User: How does a nanobody hold a surface whose helix shows mostly small alanines, with few large side chains to grip, next to a strand carrying a histidine, and with charges of both signs around it? The target is CcmK, a carboxysome shell protein from cyanobacteria.

Target, CcmK: MTIAIGMVQVKGYPSALQVADGMVKAAQVTVVSCESIGAAYWTVVIRGDVAEVNAAVAAGIDAVRSVHGGEVVSHQIIARPEGNLEPVLPINPDAAARLDDYLL

Starting nanobody: QVQLQESGGGLVQPGGSLRLSCAASGSTSSIEIMGWYRQVPGKERELVATINTDDDAAFADSARGRFTISRGNAKNTVYLQMNNLKPEDTAVYYCWSLESGYGSERTWGQGTQVTVSS

Folding the sequences together gives this model.
């Protein structure tokens, strides 16, 4: 079973909590990170089967729309991550596409 | 801008089948994932199925084994084949899409009613 990676980047910690909650309610995925780099941007990272990750990312985005002032910055889905690349946690949209394998 | 239009809902007896269609129009080249949600009035909506541009499909537990999802020839239409329908499948079914790119644009259809009843 190939393990995919999903990421949703949002503004603010309350939105990140809503993303994480929405994702785990919607699909069989594991939240493996919820971190901020720099200012107020937070990235929620999940792992799971590619089909479950697709569903979870979509649900996480919807969950942010329930937070007053909630803003989705970006998302990324890596269906078949290649090994041995350093994780790059996105702080802005241009960086979001580079996470290939998240921490073991 | 993407617009989604559902069709194919209706009344069916338990054990029957329905095929829902969702046609996407507008700037459809950015669509990364399409799928279906359903909602029973008074309850939270439930993800039913997703499909990406490589035809990788996913299903909720309630749909797995009974439903299939596919894309049409032009890749702008998604079909949900629902077999062995049960009364608990009665809901409004919404097509949705997720666009790649900045801002992660989401689009919903207006919904189509599926009723499973004797």
């Amino acid at each position: 079973m190939t393990i995919a990676i999903g990421m949703v980047q949002v503004k603010g910690y309350p939105s990140a909590l809503q993303v994480a909650d929405g994702m785990v309610k919607a699909a069989q995925v594991t939240v493996v990170s919820c971190e901020s780099i720099g200012a107020a941007y937070w990235t929620v990272v999940i792992r799971g089967d590619v089909a479950e990750v697709n569903a979870a990312v979509a649900a996480g985005i919807d969950a942010v729309r329930s937070v007053h002032g909630g803003e989705v910055v970006s998302h990324q889905i890596i269906a078949r991550p290649e090994g041995n690349l350093e994780p790059v946690l996105p702080i802005n949209p241009d960086a979001a596409a580079r996470l290939d394998d998240y921490l073991l | 801008q993407v617009q989604l239009q559902e069709s194919g809902g209706g009344l069916v007896q338990p054990g029957g089948s329905l095929r829902l269609s969702c046609a996407a129009s507008g700037s459809t080249s950015s669509i990364e994932i399409m799928g279906w949600y359903r909602q029973v009035p008074g309850k939270e909506r439930e993800l039913v199925a997703t499909i990406n541009t490589d035809d990788d499909a996913a299903f909720a537990d309630s749909a797995r084994g009974r439903f299939t999802i596919s894309r049409g020839n032009a890749k702008n239409t998604v079909y949900l084949q629902m077999n062995n329908l049960k009364p608990e499948d009665t809901a409004v079914y919404y097509c949705w899409s997720l666009e790649s790119g900045y801002g992660s644009e989401r689009t919903w259809g207006q919904g189509t009613q599926v009723t499973v009843s004797s």

Expert: It has to cover the flat, greasy part closely and answer the charges at the edges. One caution first: the structures and the effects on binding all come from a prediction model, so they are presumably reasonable guesses, not measurements. Residues are numbered sequentially along each chain.

In the starting model, the nanobody's Leu47 and Thr50 pack on target Ala55, Trp96 on target Ala58, and Leu98 on target Ile61 and His75. Glu32 hydrogen-bonds to target His75, while Arg45 and Arg64 form salt bridges with target Asp62 and Glu52. This is the first reference.

User: Take CDR3 first, with Ser100Thr and Gly103Glu together. Ser100 only grazes target His75, and Gly103 pairs backbone to backbone with target Val73. What does this variant do?

Expert: It is predicted to be harmless, so the reference stays. Thr100 still grazes His75. Glu103 keeps the backbone pairing with Val73 and adds a backbone hydrogen bond to target Arg65, while neighbouring Tyr102 loses its packing on Val73. The gain and the loss may roughly cancel.

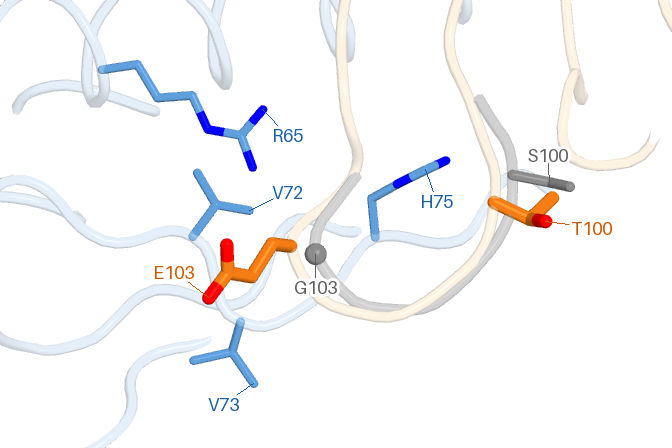
Ser100Thr and Gly103Glu, with the old side chains in gray, the new ones in orange and target Arg65, Val72, Val73 and His75 in blue. Each close-up shows one of several predicted models, with close polar atoms joined by dashes; only those that persist from model to model count as bonds in the text.

User: Next, Asn52Trp in CDR2 with Ser104Gly in CDR3. Asn52 lightly touches target Asn54. Ser104 packs on target His75 and hydrogen-bonds to both its side chain and its backbone.

Expert: This pair is predicted to be strongly harmful, and the reference is kept. The model finds no placement it trusts, so there are no new contacts to read. Glycine has no side chain with which to replace serine's hydrogen bonds, which may be part of the reason, but the bulky Trp52 could also be to blame.

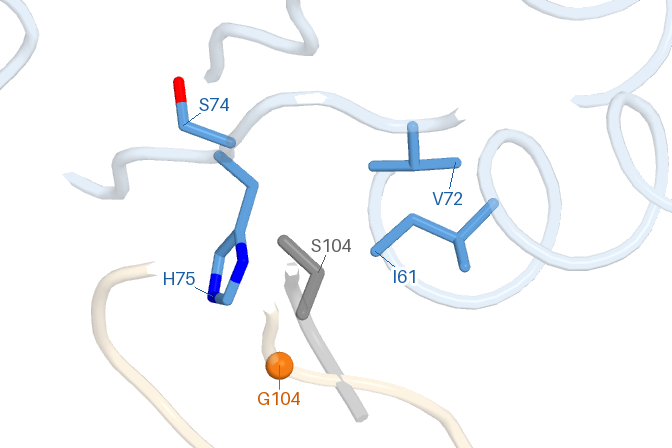
Ser104Gly laid onto the earlier design's pose, with target Ile61, Val72, Ser74 and His75.

User: Then Phe59Leu and Leu98Trp. Phe59, in CDR2, has no steady contact with the target. Leu98, in CDR3, packs on target Ile61 and His75.

Expert: The mutations are together predicted to be strongly harmful, so the reference is unchanged. Again the complex cannot be placed reliably. Tryptophan is much larger than leucine and may not fit the space beside Ile61 and His75, though Phe59Leu is not cleared.

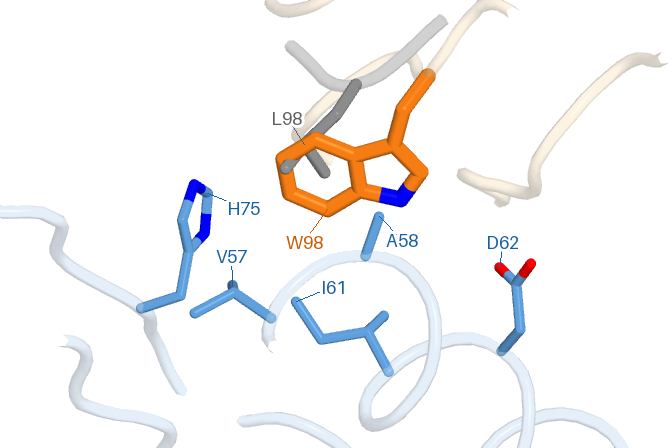
Leu98Trp, with target Val57, Ala58, Ile61, Asp62 and His75.

User: What about Leu98Arg, joined by Ala58Glu in CDR2? The binder's Ala58 packs on target Ala51, and Leu98 has the contacts you just described.

Expert: Strongly harmful, by the prediction, and the reference stands. No dependable interface emerges. Both mutations put a charge where a small or greasy side chain met an apolar target residue, and that probably costs binding. The pair doesn't show which one matters more.

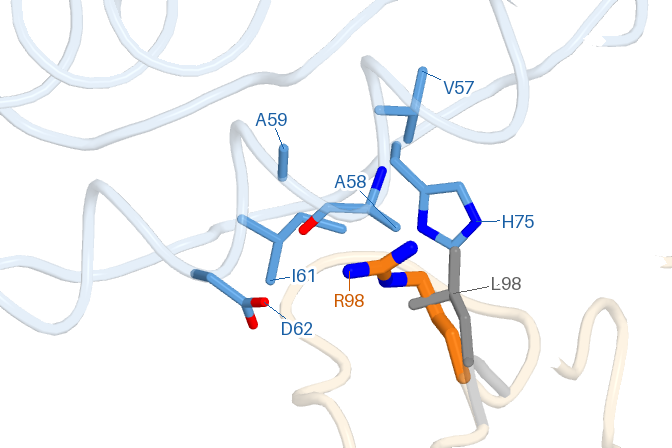
Leu98Arg laid onto the earlier design's pose, with target Val57, Ala58, Ala59, Ile61, Asp62 and His75.

User: Now Ala57Ser in CDR2 and Ser100Lys in CDR3. Ala57 brushes target Ala51, and Ser100 brushes His75.

Expert: The variant is predicted to be harmless, and the reference doesn't change. Ser57 still brushes Ala51, while Lys100 has no steady contact. Since both original residues touched the target so lightly, there was probably little to lose.

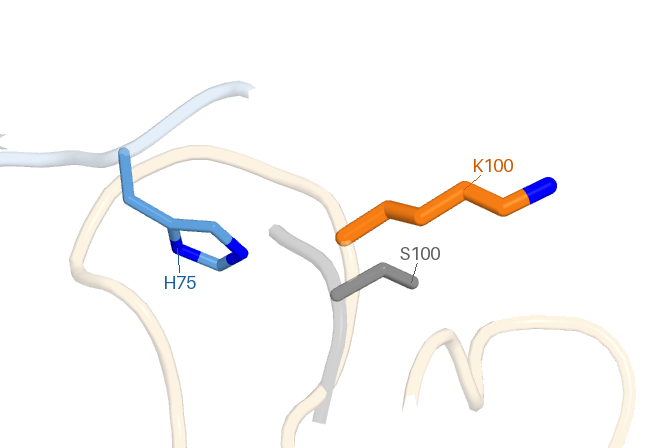
Ser100Lys, with target His75.

User: Ser104Gly again, this time with Tyr102Phe beside it in CDR3. Tyr102 packs on target Val73, and Ser104 still has its hydrogen bonds to His75.

Expert: This one is predicted to be plainly harmful, so the reference remains. The model has no firm position for the bound nanobody. Tyr102 lost its Val73 packing in the first variant without predicted harm, so suspicion leans towards the missing serine, but the two mutations aren't separated.

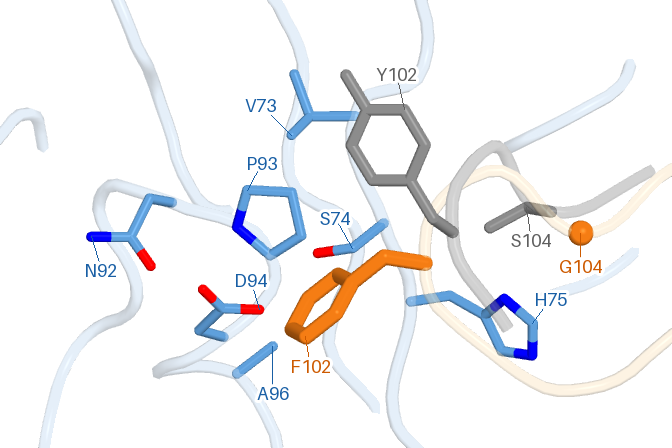
Tyr102Phe and Ser104Gly laid onto the earlier design's pose, with target Val73, Ser74, His75, Asn92, Pro93, Asp94 and Ala96.

User: Consider Trp96Tyr with Gly103Phe, both in CDR3. Trp96 packs on target Ala58, and Gly103 has its backbone pairing with Val73.

Expert: Predicted to be strongly harmful; the reference is retained. The binding arrangement can't be resolved with any confidence. Tyrosine is smaller than tryptophan and may cover Ala58 less fully. Glu103 was tolerated, so a side chain at 103 isn't ruled out in general, but a bulky aromatic one could still be at fault.

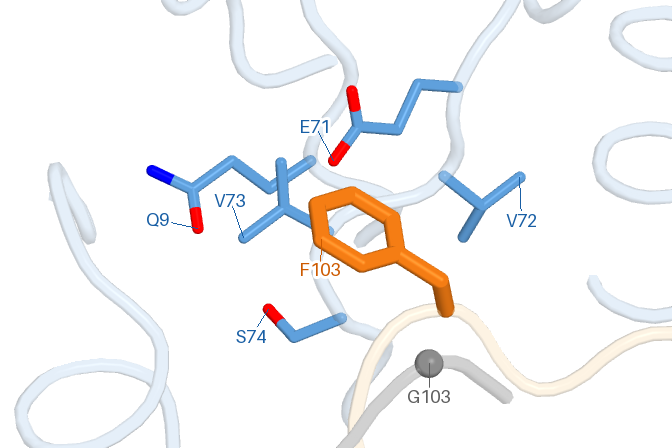
Gly103Phe laid onto the earlier design's pose, with target Gln9, Glu71, Val72, Val73 and Ser74.

User: Ser100Lys returns, now with Ile33Leu in CDR1. Ile33 packs on target Asn54, and Ser100 grazes His75.

Expert: This variant is predicted to be helpful, so Leu33 and Lys100 are carried forward in a new reference. Leu33 keeps Asn54 and also packs on target Ile77. Lys100 again has no steady contact and was harmless in its earlier pairing, so the extra greasy contact from Leu33 is the likelier source of the gain.

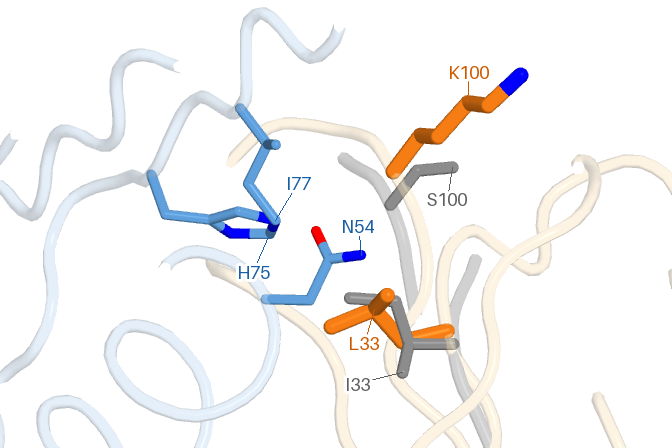
Ile33Leu and Ser100Lys, with target Asn54, His75 and Ile77.

User: On that reference, try Thr53Ser in CDR2 and Glu105Pro in CDR3. Neither original residue has a steady contact with the target.

Expert: The prediction is strongly harmful, and the reference with Leu33 and Lys100 stays. The model can't settle on a bound structure. The contacts don't explain this. Proline does restrict the backbone, so it may disturb the loop, but that is only an inference.

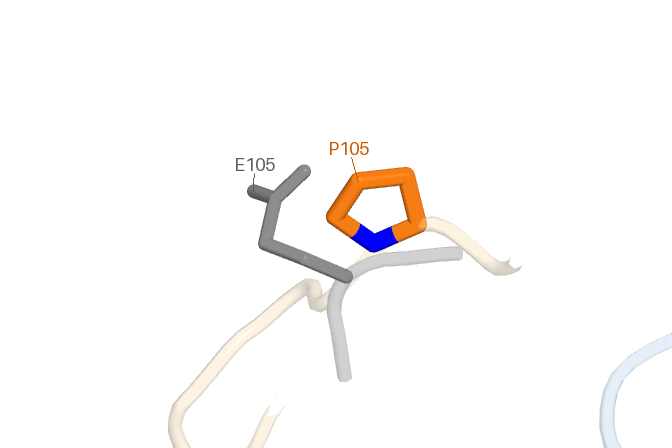
Glu105Pro, with no target residue close enough to be drawn.

User: Next come Asp56Gly and Ala57Ser, neighbours in CDR2. Asp56 packs on target Val50 and forms a salt bridge with target Arg80. Ala57 brushes Ala51.

Expert: Together they are predicted to be strongly harmful, so nothing is carried forward. No trustworthy complex is produced. Ala57Ser was harmless in its earlier pairing, which points towards the loss of Asp56's negative charge opposite Arg80, without proving it.

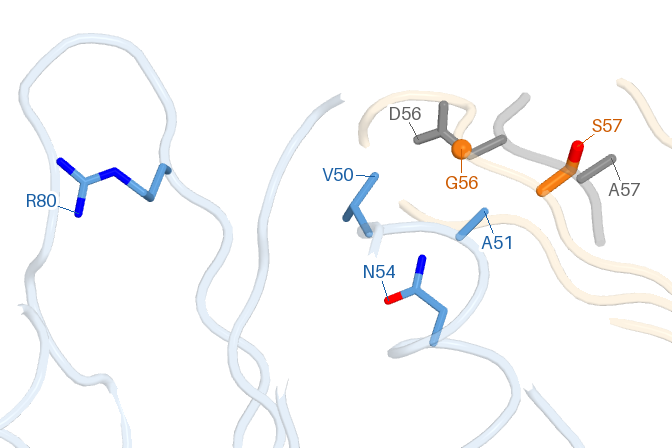
Asp56Gly and Ala57Ser, with target Val50, Ala51, Asn54 and Arg80.

User: Back in CDR3, Gly103Ser with Arg106Tyr. Gly103 pairs with Val73 through its backbone. Arg106 forms a salt bridge with target Asp62 and hydrogen-bonds to the backbone of target Ala58.

Expert: This is predicted to be helpful, and Ser103 and Tyr106 join the reference. Ser103 swaps the Val73 pairing for a backbone hydrogen bond to Arg65. Tyr106 gives up the salt bridge, keeps the bond to Ala58's backbone, and packs on Ala58, Ile61 and Asp62. The binder's framework residue Tyr37 now packs on Asp62 too. An aromatic ring probably suits Ala58 and Ile61 better than a charged chain does, though Ser103 may contribute.

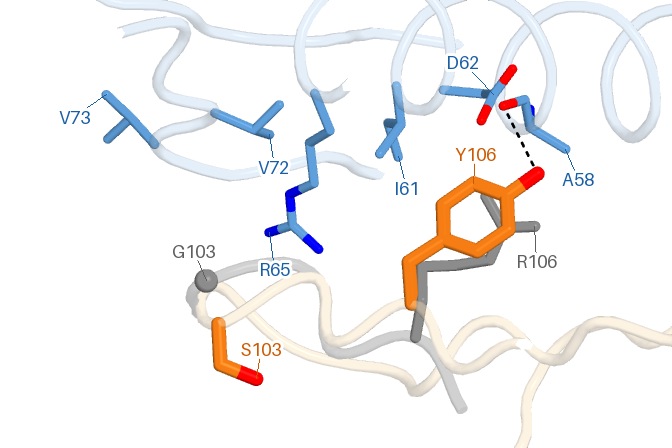
Gly103Ser and Arg106Tyr, with target Ala58, Ile61, Asp62, Arg65, Val72 and Val73.

User: Then Ala58Leu in CDR2 and Ser104Tyr in CDR3. The binder's Ala58 packs on target Ala51. Ser104 hydrogen-bonds to His75's side chain and backbone, and its own backbone bonds to Arg65.

Expert: The pair is predicted to be strongly harmful, and the reference holds. The model loses its grip on how the two proteins meet. Both mutations swap a small residue for a much larger one at a contact point, so crowding is a plausible cause, but its location is unknown.

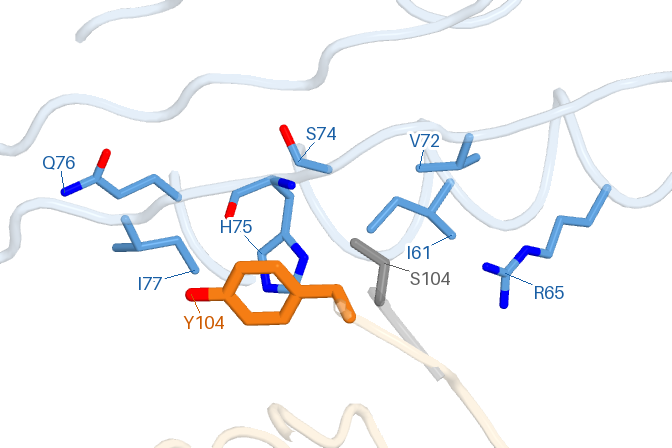
Ser104Tyr laid onto the earlier design's pose, with target Ile61, Arg65, Val72, Ser74, His75, Gln76 and Ile77.

User: What if position 106 goes back to arginine, as Tyr106Arg, with Ser29Phe in CDR1? Ser29 has no steady contact, and Tyr106 has the packing and the backbone bond you described.

Expert: That is predicted to be plainly harmful, so Tyr106 stays in the reference. Arg106 regains the salt bridge with Asp62 but loses the packing on Ala58 and Ile61, and Phe29 finds no steady contact. The trade at 106 probably accounts for the loss, since one charge pair may not make up for the greasy contact, but Phe29 can't be excluded.

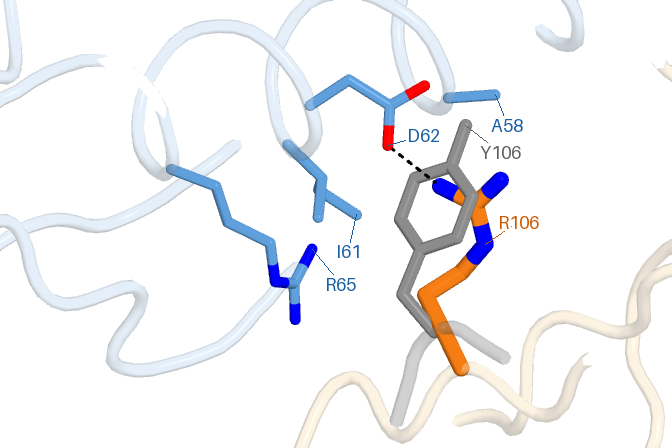
Tyr106Arg, with target Ala58, Ile61, Asp62 and Arg65.

User: Asn52Tyr in CDR2 comes next, with Leu98Arg in CDR3. Asn52 lightly touches target Val50 and Asn54, and Leu98 packs on Ile61 and His75.

Expert: Strongly harmful, according to the prediction, and the reference is unaltered. No reliable contacts can be reported. Leu98Arg has now appeared in two such variants with different partners, which fits a greasy contact that won't accept a charge, though neither variant isolates it.

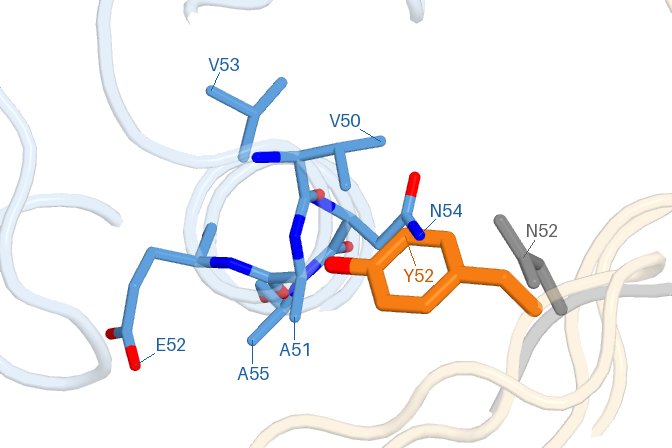
Asn52Tyr laid onto the earlier design's pose, with target Val50, Ala51, Glu52, Val53, Asn54 and Ala55.

User: Now Leu33Phe in CDR1 with Asp56Gly in CDR2. Leu33 packs on Asn54 and Ile77. Asp56 packs on Val50 and Ala51 and forms its salt bridge with Arg80.

Expert: Both together are predicted to be strongly harmful, so Leu33 and Asp56 remain. The modelled complex is too uncertain to interpret. Removing the charge opposite Arg80 may matter, as before, while the larger phenylalanine might also fit poorly.

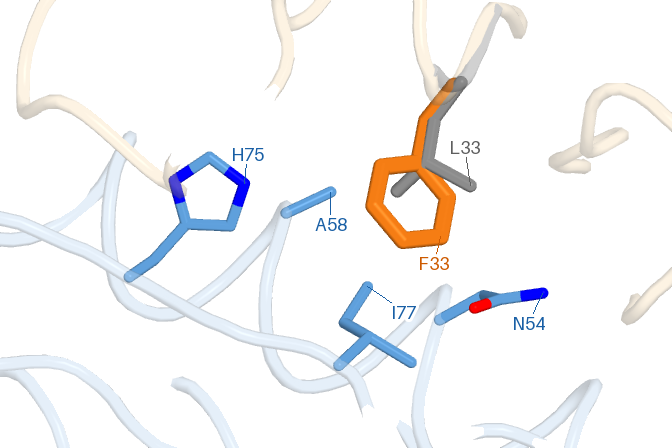
Leu33Phe laid onto the earlier design's pose, with target Asn54, Ala58, His75 and Ile77.

User: A single mutation this time, Tyr106Phe in CDR3. Tyr106 packs on Ala58, Ile61 and Asp62 and hydrogen-bonds to Ala58's backbone.

Expert: It is predicted to be helpful, and Phe106 enters the reference. The packing on all three residues is kept and the hydrogen bond is gone. Nearby, Ser104 now packs on target Val72, and Glu105 packs on Arg65 and forms a salt bridge with it. With nothing else changed, the gain belongs to this mutation. The less polar ring probably suits the apolar surface.

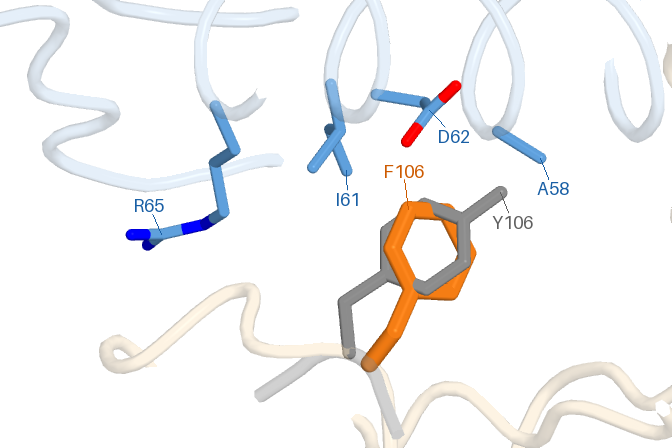
Tyr106Phe, with target Ala58, Ile61, Asp62 and Arg65.

User: And Thr50Asn with Asn52Thr, both in CDR2? Thr50 packs on target Ala55, and Asn52 lightly touches Val50 and Asn54.

Expert: This pair is predicted to be strongly harmful, so the reference keeps Thr50 and Asn52. The model gives no bound form worth trusting. Asparagine lacks threonine's methyl group and is more polar, so it may suit Ala55 less well, but Asn52Thr could share the blame.

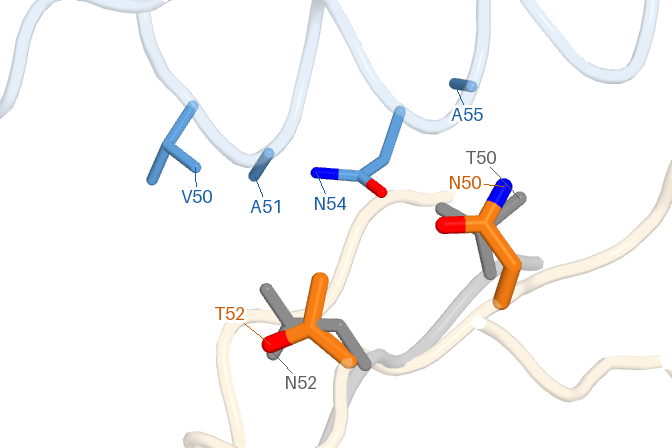
Thr50Asn and Asn52Thr, with target Val50, Ala51, Asn54 and Ala55.

User: Which sequence comes out best, then, and how far is it from the start?

Expert: The best is the reference carrying Ile33Leu, Ser100Lys, Gly103Ser and Arg106Phe. It is predicted to be a large improvement on the starting nanobody, with a confidently modelled interface.

Final nanobody: QVQLQESGGGLVQPGGSLRLSCAASGSTSSIELMGWYRQVPGKERELVATINTDDDAAFADSARGRFTISRGNAKNTVYLQMNNLKPEDTAVYYCWSLEKGYSSEFTWGQGTQVTVSS

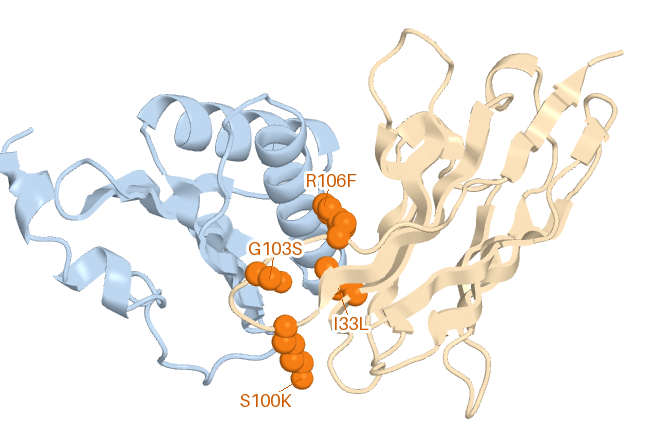
The whole final complex, with the target in pale blue, the binder in pale orange and the side chains that differ from the start as orange spheres.

User: So what does this target want from a binder?

Expert: The predictions favor a close-fitting greasy centre with charges matched around it. Position 106 gives the clearest lesson: an aromatic ring over target Ala58, Ile61 and Asp62, with phenylalanine preferred to tyrosine, and arginine faring worse in the variants that tested it. Leucine looks best at 33, where it reaches Asn54 and Ile77. Leucine at 98 and tryptophan at 96 are worth keeping, as every replacement came with predicted harm, though always alongside another mutation.

Where the nanobody meets the alanines, small residues are favored: Thr50 against Ala55, and the binder's Ala58 against Ala51. Ser104 should stay a small hydrogen-bonding residue facing His75, since both glycine and tyrosine appeared only in harmful pairs.

At the edges, charge should oppose charge. In the final model, Arg45 pairs with target Asp62, Glu105 with Arg65, and Asp54 with Arg80. Asp56 now packs on Val50 and Ala51, and both variants that removed it were predicted to be harmful.

Position 100 is forgiving, and 103 accepts serine or glutamate, but phenylalanine there is suspect. Asn52 is a puzzle: it touches little, yet all three pairs that changed it did badly. What to avoid, then, is charge at 98, bulk or charge at the binder's Ala58, and proline at 105, bearing in mind that none of these was tested alone.